# Nanobody edits against a DUF4806 domain-containing protein

The target is a DUF4806 domain-containing protein from Clupeocephala, possibly a single domain of it.

Target sequence: MGEMAEGRTPASGPATNQGPFPVQLPITNEEDFNEAEALLKTEAVRQKMIARLAMVGGTSSTCMIRRMLAAALTNGLACKFSWAGKAYKHSEAKLPFRDTCLQDCMFVASRQCDRKLTQQTFSDIVKNWLRYAPWRAGGLKKN

Starting nanobody, numbered sequentially along the chain: EVQLVESGGGVVQPGGSLRLSCVASRINFSSSIMAWYRQTPGNQRDWLATIRTDGSTFYADSVKGRFTVSRDNAKNTVYLQMNSLRPEDTALYYCRDKNGNYWGQGTLVTVSS

In silico complex, binder last:
């Protein structure tokens, strides 16, 4: 006796990790960055950010990490950061990126796509991207 | 010109409650994401709470369970209900329209025993 399909999609409650994502990307200013950092202290929010960043993709780990950075930060905001946060002698003090929750999320997301990625390689890519932010579109020294 | 005007600050004892209000003018309030911040002297503004246009709310860990953000779109007003206040909640409290990046002037909350 054959089984008849009723042609009805089963009703299931939403059981997704895709509830409202609390961090709008890209982040455009320091105040929204500080909000994002506070939210990322919650493990559920952290995991949503990791998943969001891992979806960015790229043809190489370098490309992927640069695409994650650009998806997360406007270039104007990126100009306010350096890796370690040390002030350049005649410039404004920079915000440190090294110890941020967002940096950690990016590293974890990158490792999901490239299991051989070292923290040194990741940090070198991020340092370079931040260093040259003033020379990109929306930066202060775009020439 | 956009204006955000906070009110409801004052002096309260530890364990007490206050309700802050922020009335917005000349913004599309029903389409604005609104947030509350506080600041102590010599420090950056600390984010406290955000309320989105769909009514979803988000809180900093330091205030979760004690503070509640709400909005009344008919009155162009966002509220911060503050319960179980502590001396460390003493600060200047600001509302912010995140869409236009507008700030209020702040309202002072002092929690002292």
């Amino acid at each position: 006796m054959g089984e008849m399909a009723e042609g009805r999609t089963p009703a299931s409650g939403p059981a997704t990790n895709q509830g409202p994502f609390p961090v709008q990307l890209p982040i455009t200013n320091e105040e929204d960055f500080n909000e994002a950092e506070a939210l990322l202290k919650t493990e559920a929010v952290r995991q949503k950010m990791i998943a969001r960043l891992a979806m960015v993709g790229g043809t190489s780990s370098t490309c992927m990490i640069r695409r994650m950075l650009a998806a997360a930060l406007t270039n104007g905001l990126a100009c306010k950061f350096s890796w370690a946060g040390k002030a350049y002698k005649h410039s404004e003090a920079k915000l440190p990126f090294r110890d941020t929750c967002l940096q950690d999320c990016m590293f974890v997301a990158s490792r999901q796509c490239d299991r051989k990625l070292t923290q040194q390689t990741f940090s070198d890519i991020v340092k370079n991207w931040l260093r040259y932010a003033p020379w990109r579109a929306g930066g202060l020294k775009k020439n | 010109e956009v204006q955000l005007v906070e009110s409801g600050g004052g002096v309260v004892q530890p364990g007490g409650s206050l309700r802050l209000s922020c009335v917005a003018s000349r913004i599309n309030f029903s389409s604005s994401i609104m947030a509350w911040y506080r600041q102590t002297p010599g420090n950056q503004r600390d984010w406290l709470a955000t309320i989105r246009t769909d009514g979803s709310t988000f809180y900093a860990d330091s205030v979760k369970g004690r503070f509640t953000v709400s909005r009344d779109n008919a009155k162009n007003t966002v509220y911060l209900q503050m319960n179980s206040l502590r001396p460390e909640d003493t600060a200047l409290y600001y509302c912010r329209d995140k869409n236009g990046n507008y700030w209020g002037q702040g309202t002072l909350v002092t929690v002292s025993s």

All structures and effects on binding described here are computed predictions, not laboratory measurements.

## CDR2 and the basic residues of CDR3

In round 1, the sequence containing F58G and R96Y is predicted to bind far more loosely than the start, which remains the working design. The binder gives up Phe58, which rests against target Pro22 and Leu39, and Arg96, which forms a salt bridge with target Asp32. No reliable pose emerges, and either loss could be responsible.

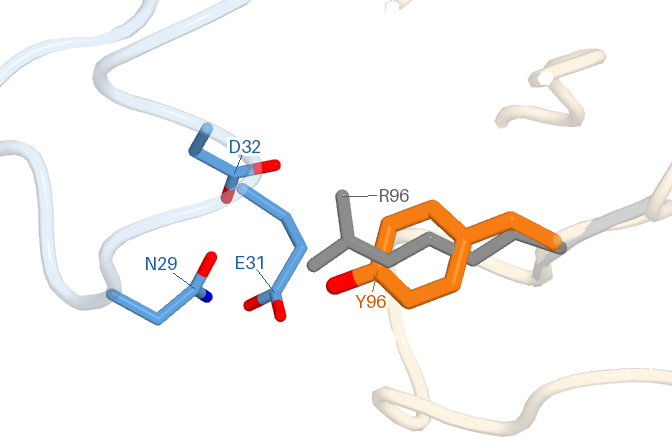
R96Y overlaid on the earlier pose, with the old side chain gray, the new one orange, and target Asn29, Glu31 and Asp32 blue. Here and below, any dashes link polar atoms that lie close in one sampled model; the description keeps to bonds found in a majority of the models.

In round 2, it would seem that R52M, R96K and K98F leave predicted affinity far lower. Binder Arg52 ordinarily hydrogen-bonds to the backbone of target Phe21 and Pro22, while Lys98 pairs with target Asp32 and Glu35. The variant cannot be placed confidently, but of the three positions only 96 keeps its positive charge.

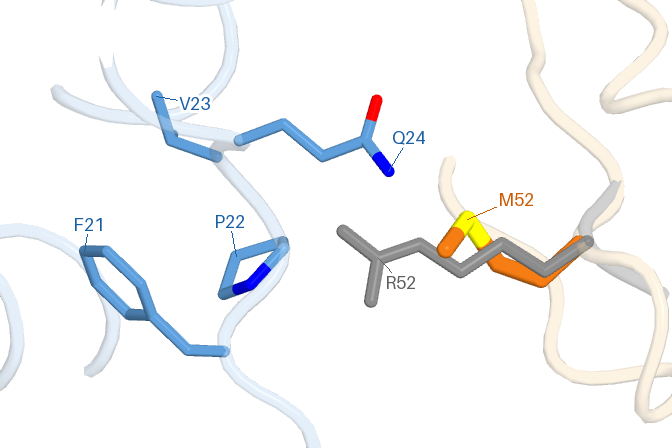
R52M overlaid on the earlier pose, beside target Phe21 through Gln24.

If R96S and K98H are made in round 3, modelled binding goes down sharply. Both binder residues that form salt bridges with target Asp32 are replaced, and the pose becomes uncertain. Short serine and mostly neutral histidine probably cannot satisfy this acidic helix.

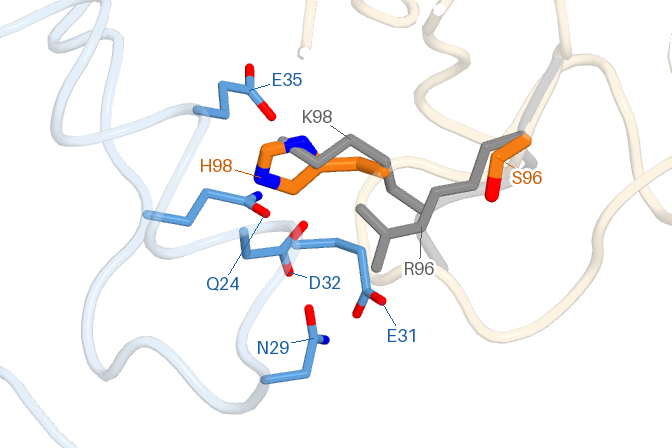
R96S and K98H overlaid on the earlier pose, near target Glu31, Asp32 and Glu35.

## The proline-rich loop and the neighbouring helix

In round 4, predicted engagement of the target by the I33W and F58L variant wanes. Binder Ile33 only grazes target Gln24 and may offer too little room for tryptophan, while leucine presents less surface than Phe58 to target Pro22 and Leu39. Without a dependable pose, both explanations are tentative.

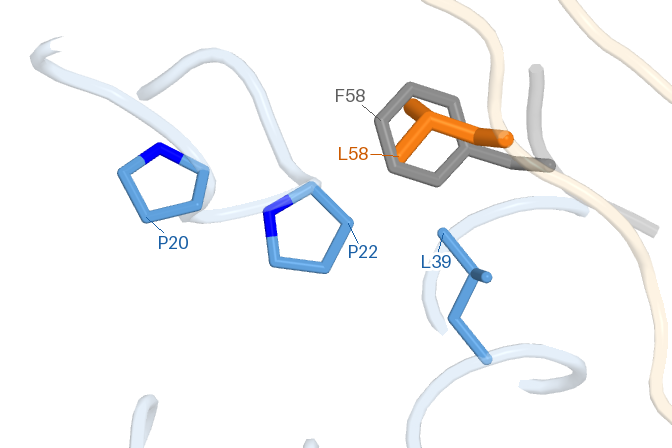
F58L beside target Pro20, Pro22 and Leu39.

In round 5, the sequence containing R52W and R96K is predicted to bind far more tightly and becomes the working design. Binder Trp52 loses arginine's hydrogen bonds but still lies against target Pro22, whose ring suits a nonpolar partner. Lys96 keeps the salt bridge to target Asp32 and adds a hydrogen bond to target Asn29. Elsewhere, binder Ile33 settles against target Gln24, and binder Tyr37 hydrogen-bonds to the backbone of target Glu31. Neither edit can be credited alone.

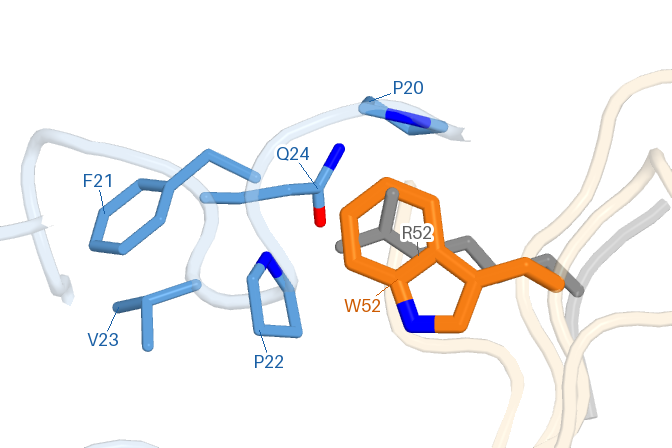
R52W beside target Pro20 through Gln24.

In round 6, I33P, D54R and K96R appear to leave computed affinity much lower, with no trustworthy pose. Proline replaces the binder side chain touching target Gln24 and may strain the backbone, D54R reverses a charge near target Pro20, and K96R may forfeit the bond to target Asn29. Arginine at 96 already pairs with target Asp32 in the starting design, so the other two edits are likelier causes.

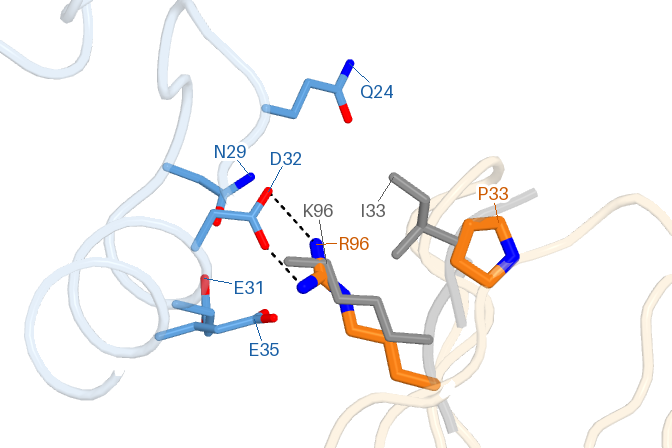
I33P and K96R with target Gln24, Asn29, Asp32 and Glu35.

With I33Q and W52L in round 7, modelled binding goes up, and both edits enter the working design. Binder Gln33 trades packing against target Gln24 for a hydrogen bond to the backbone of target Phe21, which isoleucine's side chain cannot make. The smaller Leu52 touches target Pro20 as well as Pro22.

The pose shifts, bringing binder Asp54 against target Pro20. Binder Tyr37 leaves target Glu31 to hydrogen-bond with Glu35, the backbone of binder Arg45 bonds to target Glu31, and Lys96 releases target Asn29. A closer fit to the loop plausibly underlies the gain.

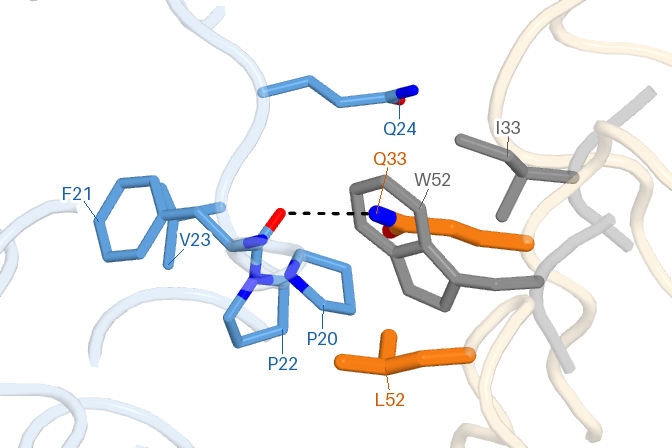
I33Q and W52L beside target Pro20 through Gln24.

## The acidic helix and adjoining nonpolar surface

In round 8, predicted engagement by the K96Y and N99T variant falls steeply. Binder Tyr96 loses the salt bridge to target Asp32, and Thr99 loses asparagine's slight contact with target Gln24. The hydrogen bonds from binder Gln33 and Arg45 also disappear, suggesting that the charge at 96 helps steady the wider interface.

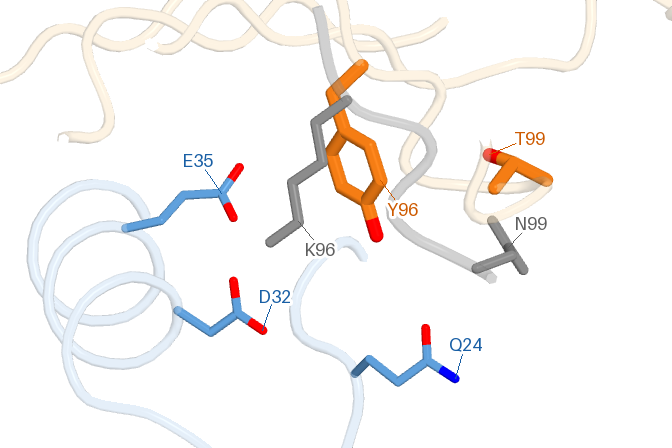
K96Y and N99T with target Gln24, Asp32 and Glu35.

In round 9, the sequence containing T50N, D54M and N101K is expected to bind far more loosely. In the working design, Thr50 hydrogen-bonds to target Glu35, Asp54 lies against target Pro20, and Asn101 skims target Asp32. The variant has no credible placement, so its contacts cannot identify the cause.

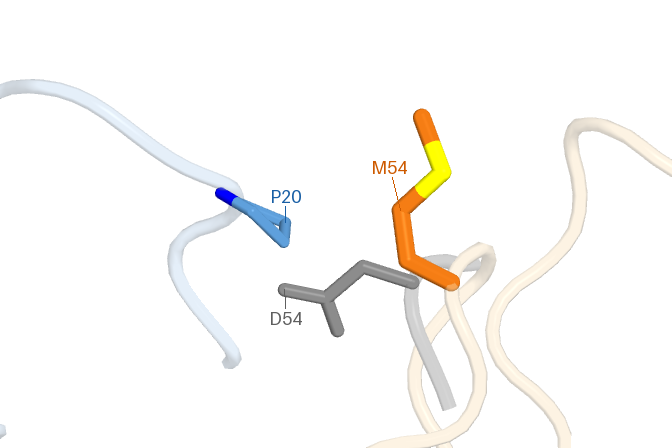
D54M overlaid on the earlier pose, beside target Pro20.

In round 10, it would seem that T50D and L52I leave predicted affinity far lower. Aspartate puts a negative charge where binder Thr50 bonds to target Glu35, inviting repulsion. Isoleucine branches closer to the backbone than leucine and may fit target Pro20 and Pro22 less well. The pose is too uncertain to confirm either idea.

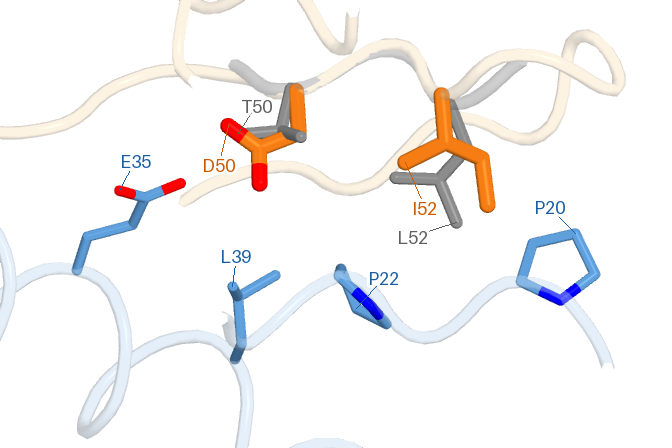
T50D and L52I with target Pro20, Pro22, Glu35 and Leu39.

If Q33I, L52D and K98L are made in round 11, computed binding drops greatly. The binder loses the amide that bonds to target Phe21 and acquires a charge facing the target's prolines. It also loses Lys98, which bonds to the backbone of target Pro22 and pairs with target Glu35. No firm pose results, and all three edits may contribute.

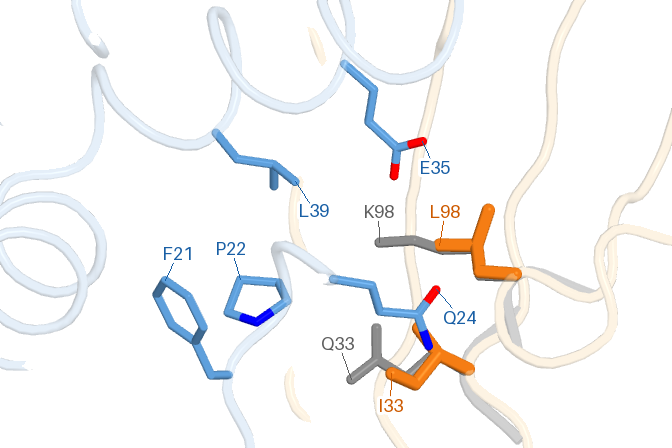
Q33I and K98L overlaid on the earlier pose, near target Phe21, Pro22 and Glu35.

In round 12, modelled engagement by the F58L and K98R variant weakens greatly. Binder Leu58 retains phenylalanine's partners, target Pro22, Leu39, Thr42 and Val45, and Arg98 reproduces lysine's contacts. Only the hydrogen bond from binder Thr50 to target Glu35 is lost, so the contacts do not readily explain so large a decline.

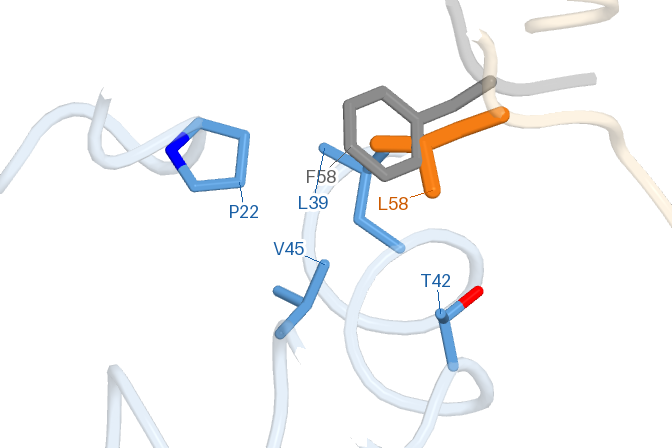
F58L against target Pro22, Leu39, Thr42 and Val45.

In round 13, the sequence containing F58N and N101I is predicted to bind much more loosely, and its placement is unresolved. Small, polar asparagine is probably a poor substitute for binder Phe58 on that largely nonpolar patch. N101I also puts a hydrophobic group near target Asp32.

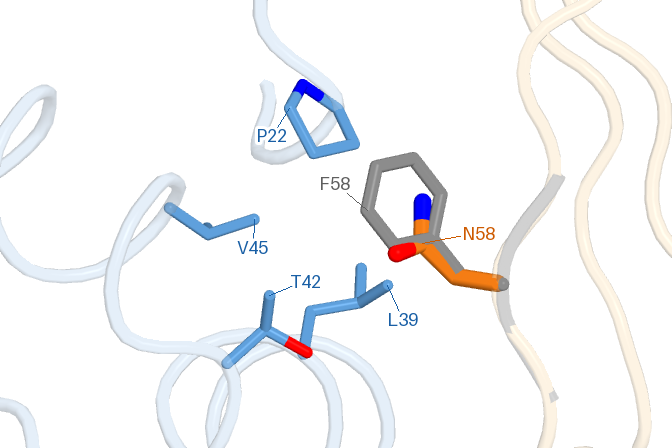
F58N overlaid on the earlier pose, against target Pro22, Leu39, Thr42 and Val45.

In round 14, T50V, K96R and N99T appear to leave computed affinity higher, and all three join the working design. Binder Val50 gives up the hydrogen bond to target Glu35, which is evidently dispensable here, and only brushes target Pro22 and Leu39. Arg96 spans target Asp32 and Glu35, where lysine reaches only Asp32, and this may be the main benefit, although no variant isolates it. Thr99 stays in marginal contact with target Gln24, while binder Gln44 replaces Arg45 in packing against target Glu31.

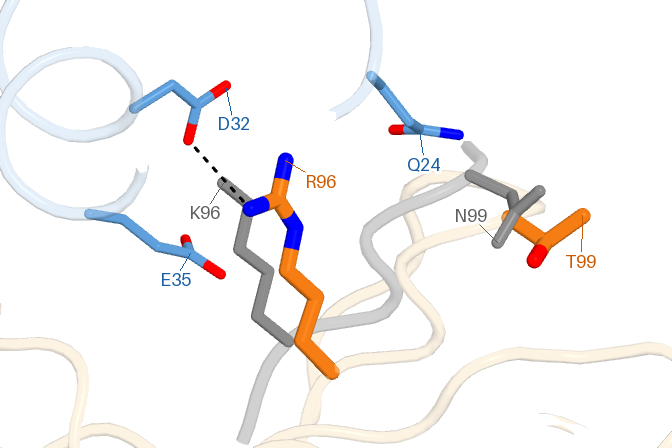
K96R and N99T with target Gln24, Asp32 and Glu35.

## CDR2 at the target's prolines

With L52I and D54I in round 15, predicted binding goes down. Binder Ile52 still meets target Pro20 and Pro22, and Ile54 still meets Pro20. However, the pose moves: binder Phe58 leaves target Thr42, and Arg45 takes over from Gln44 against target Glu31. The new branched side chains may seat the binder less favorably.

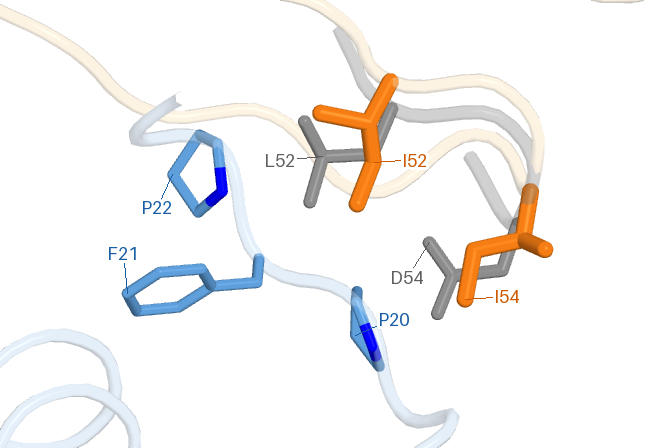
L52I and D54I beside target Pro20, Phe21 and Pro22.

In round 16, modelled engagement by the L52M and R96H variant wanes sharply. Binder Met52 keeps both proline contacts and adds target Phe21, but His96 forms no lasting contact in place of the salt bridges to target Asp32 and Glu35. Binder Gln33 also loses its bond to target Phe21, and Gln44 its packing against target Glu31. The missing charge is the likelier cause.

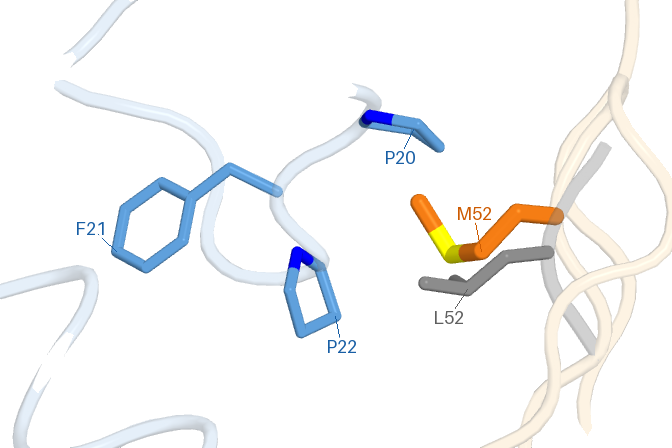
L52M beside target Pro20, Phe21 and Pro22.

## The whole interface

The best design comes from round 14 and is predicted to bind far more tightly than the start, with a confidently modelled interface. It carries I33Q, T50V, R52L and N99T, with position 96 restored to arginine.

Final sequence: EVQLVESGGGVVQPGGSLRLSCVASRINFSSSQMAWYRQTPGNQRDWLAVILTDGSTFYADSVKGRFTVSRDNAKNTVYLQMNSLRPEDTALYYCRDKTGNYWGQGTLVTVSS

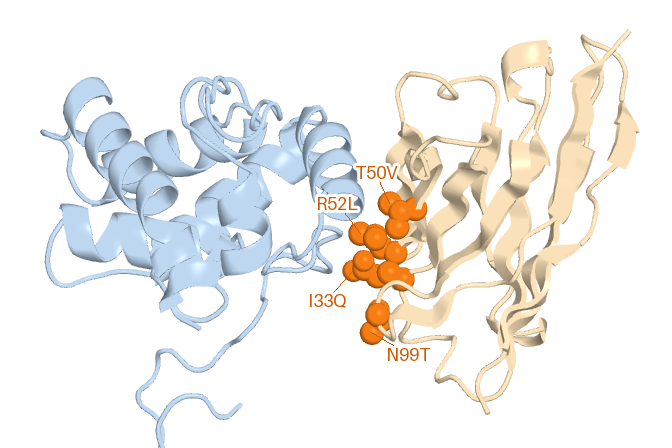
The final complex, with the target pale blue, the binder pale orange, and side chains that differ from the start as orange spheres.

The predictions favor positive charge facing target Asp32 and Glu35, supplied by arginine or lysine at binder position 96 and lysine at 98. At the target's proline-rich loop, they favor a nonpolar residue at binder position 52, preferably leucine paired with Gln33 to bond the loop backbone. Binder Phe58 covers target Pro22, Leu39, Thr42 and Val45, while framework residues Tyr37, Gln44, Arg45 and Trp47 line the target helix.

The predictions disfavor neutral residues at binder position 96, any tested replacement of Phe58 or Lys98, aspartate at 50 or 52, and isoleucine at 52. Because every round combines edits, each of these preferences remains an inference.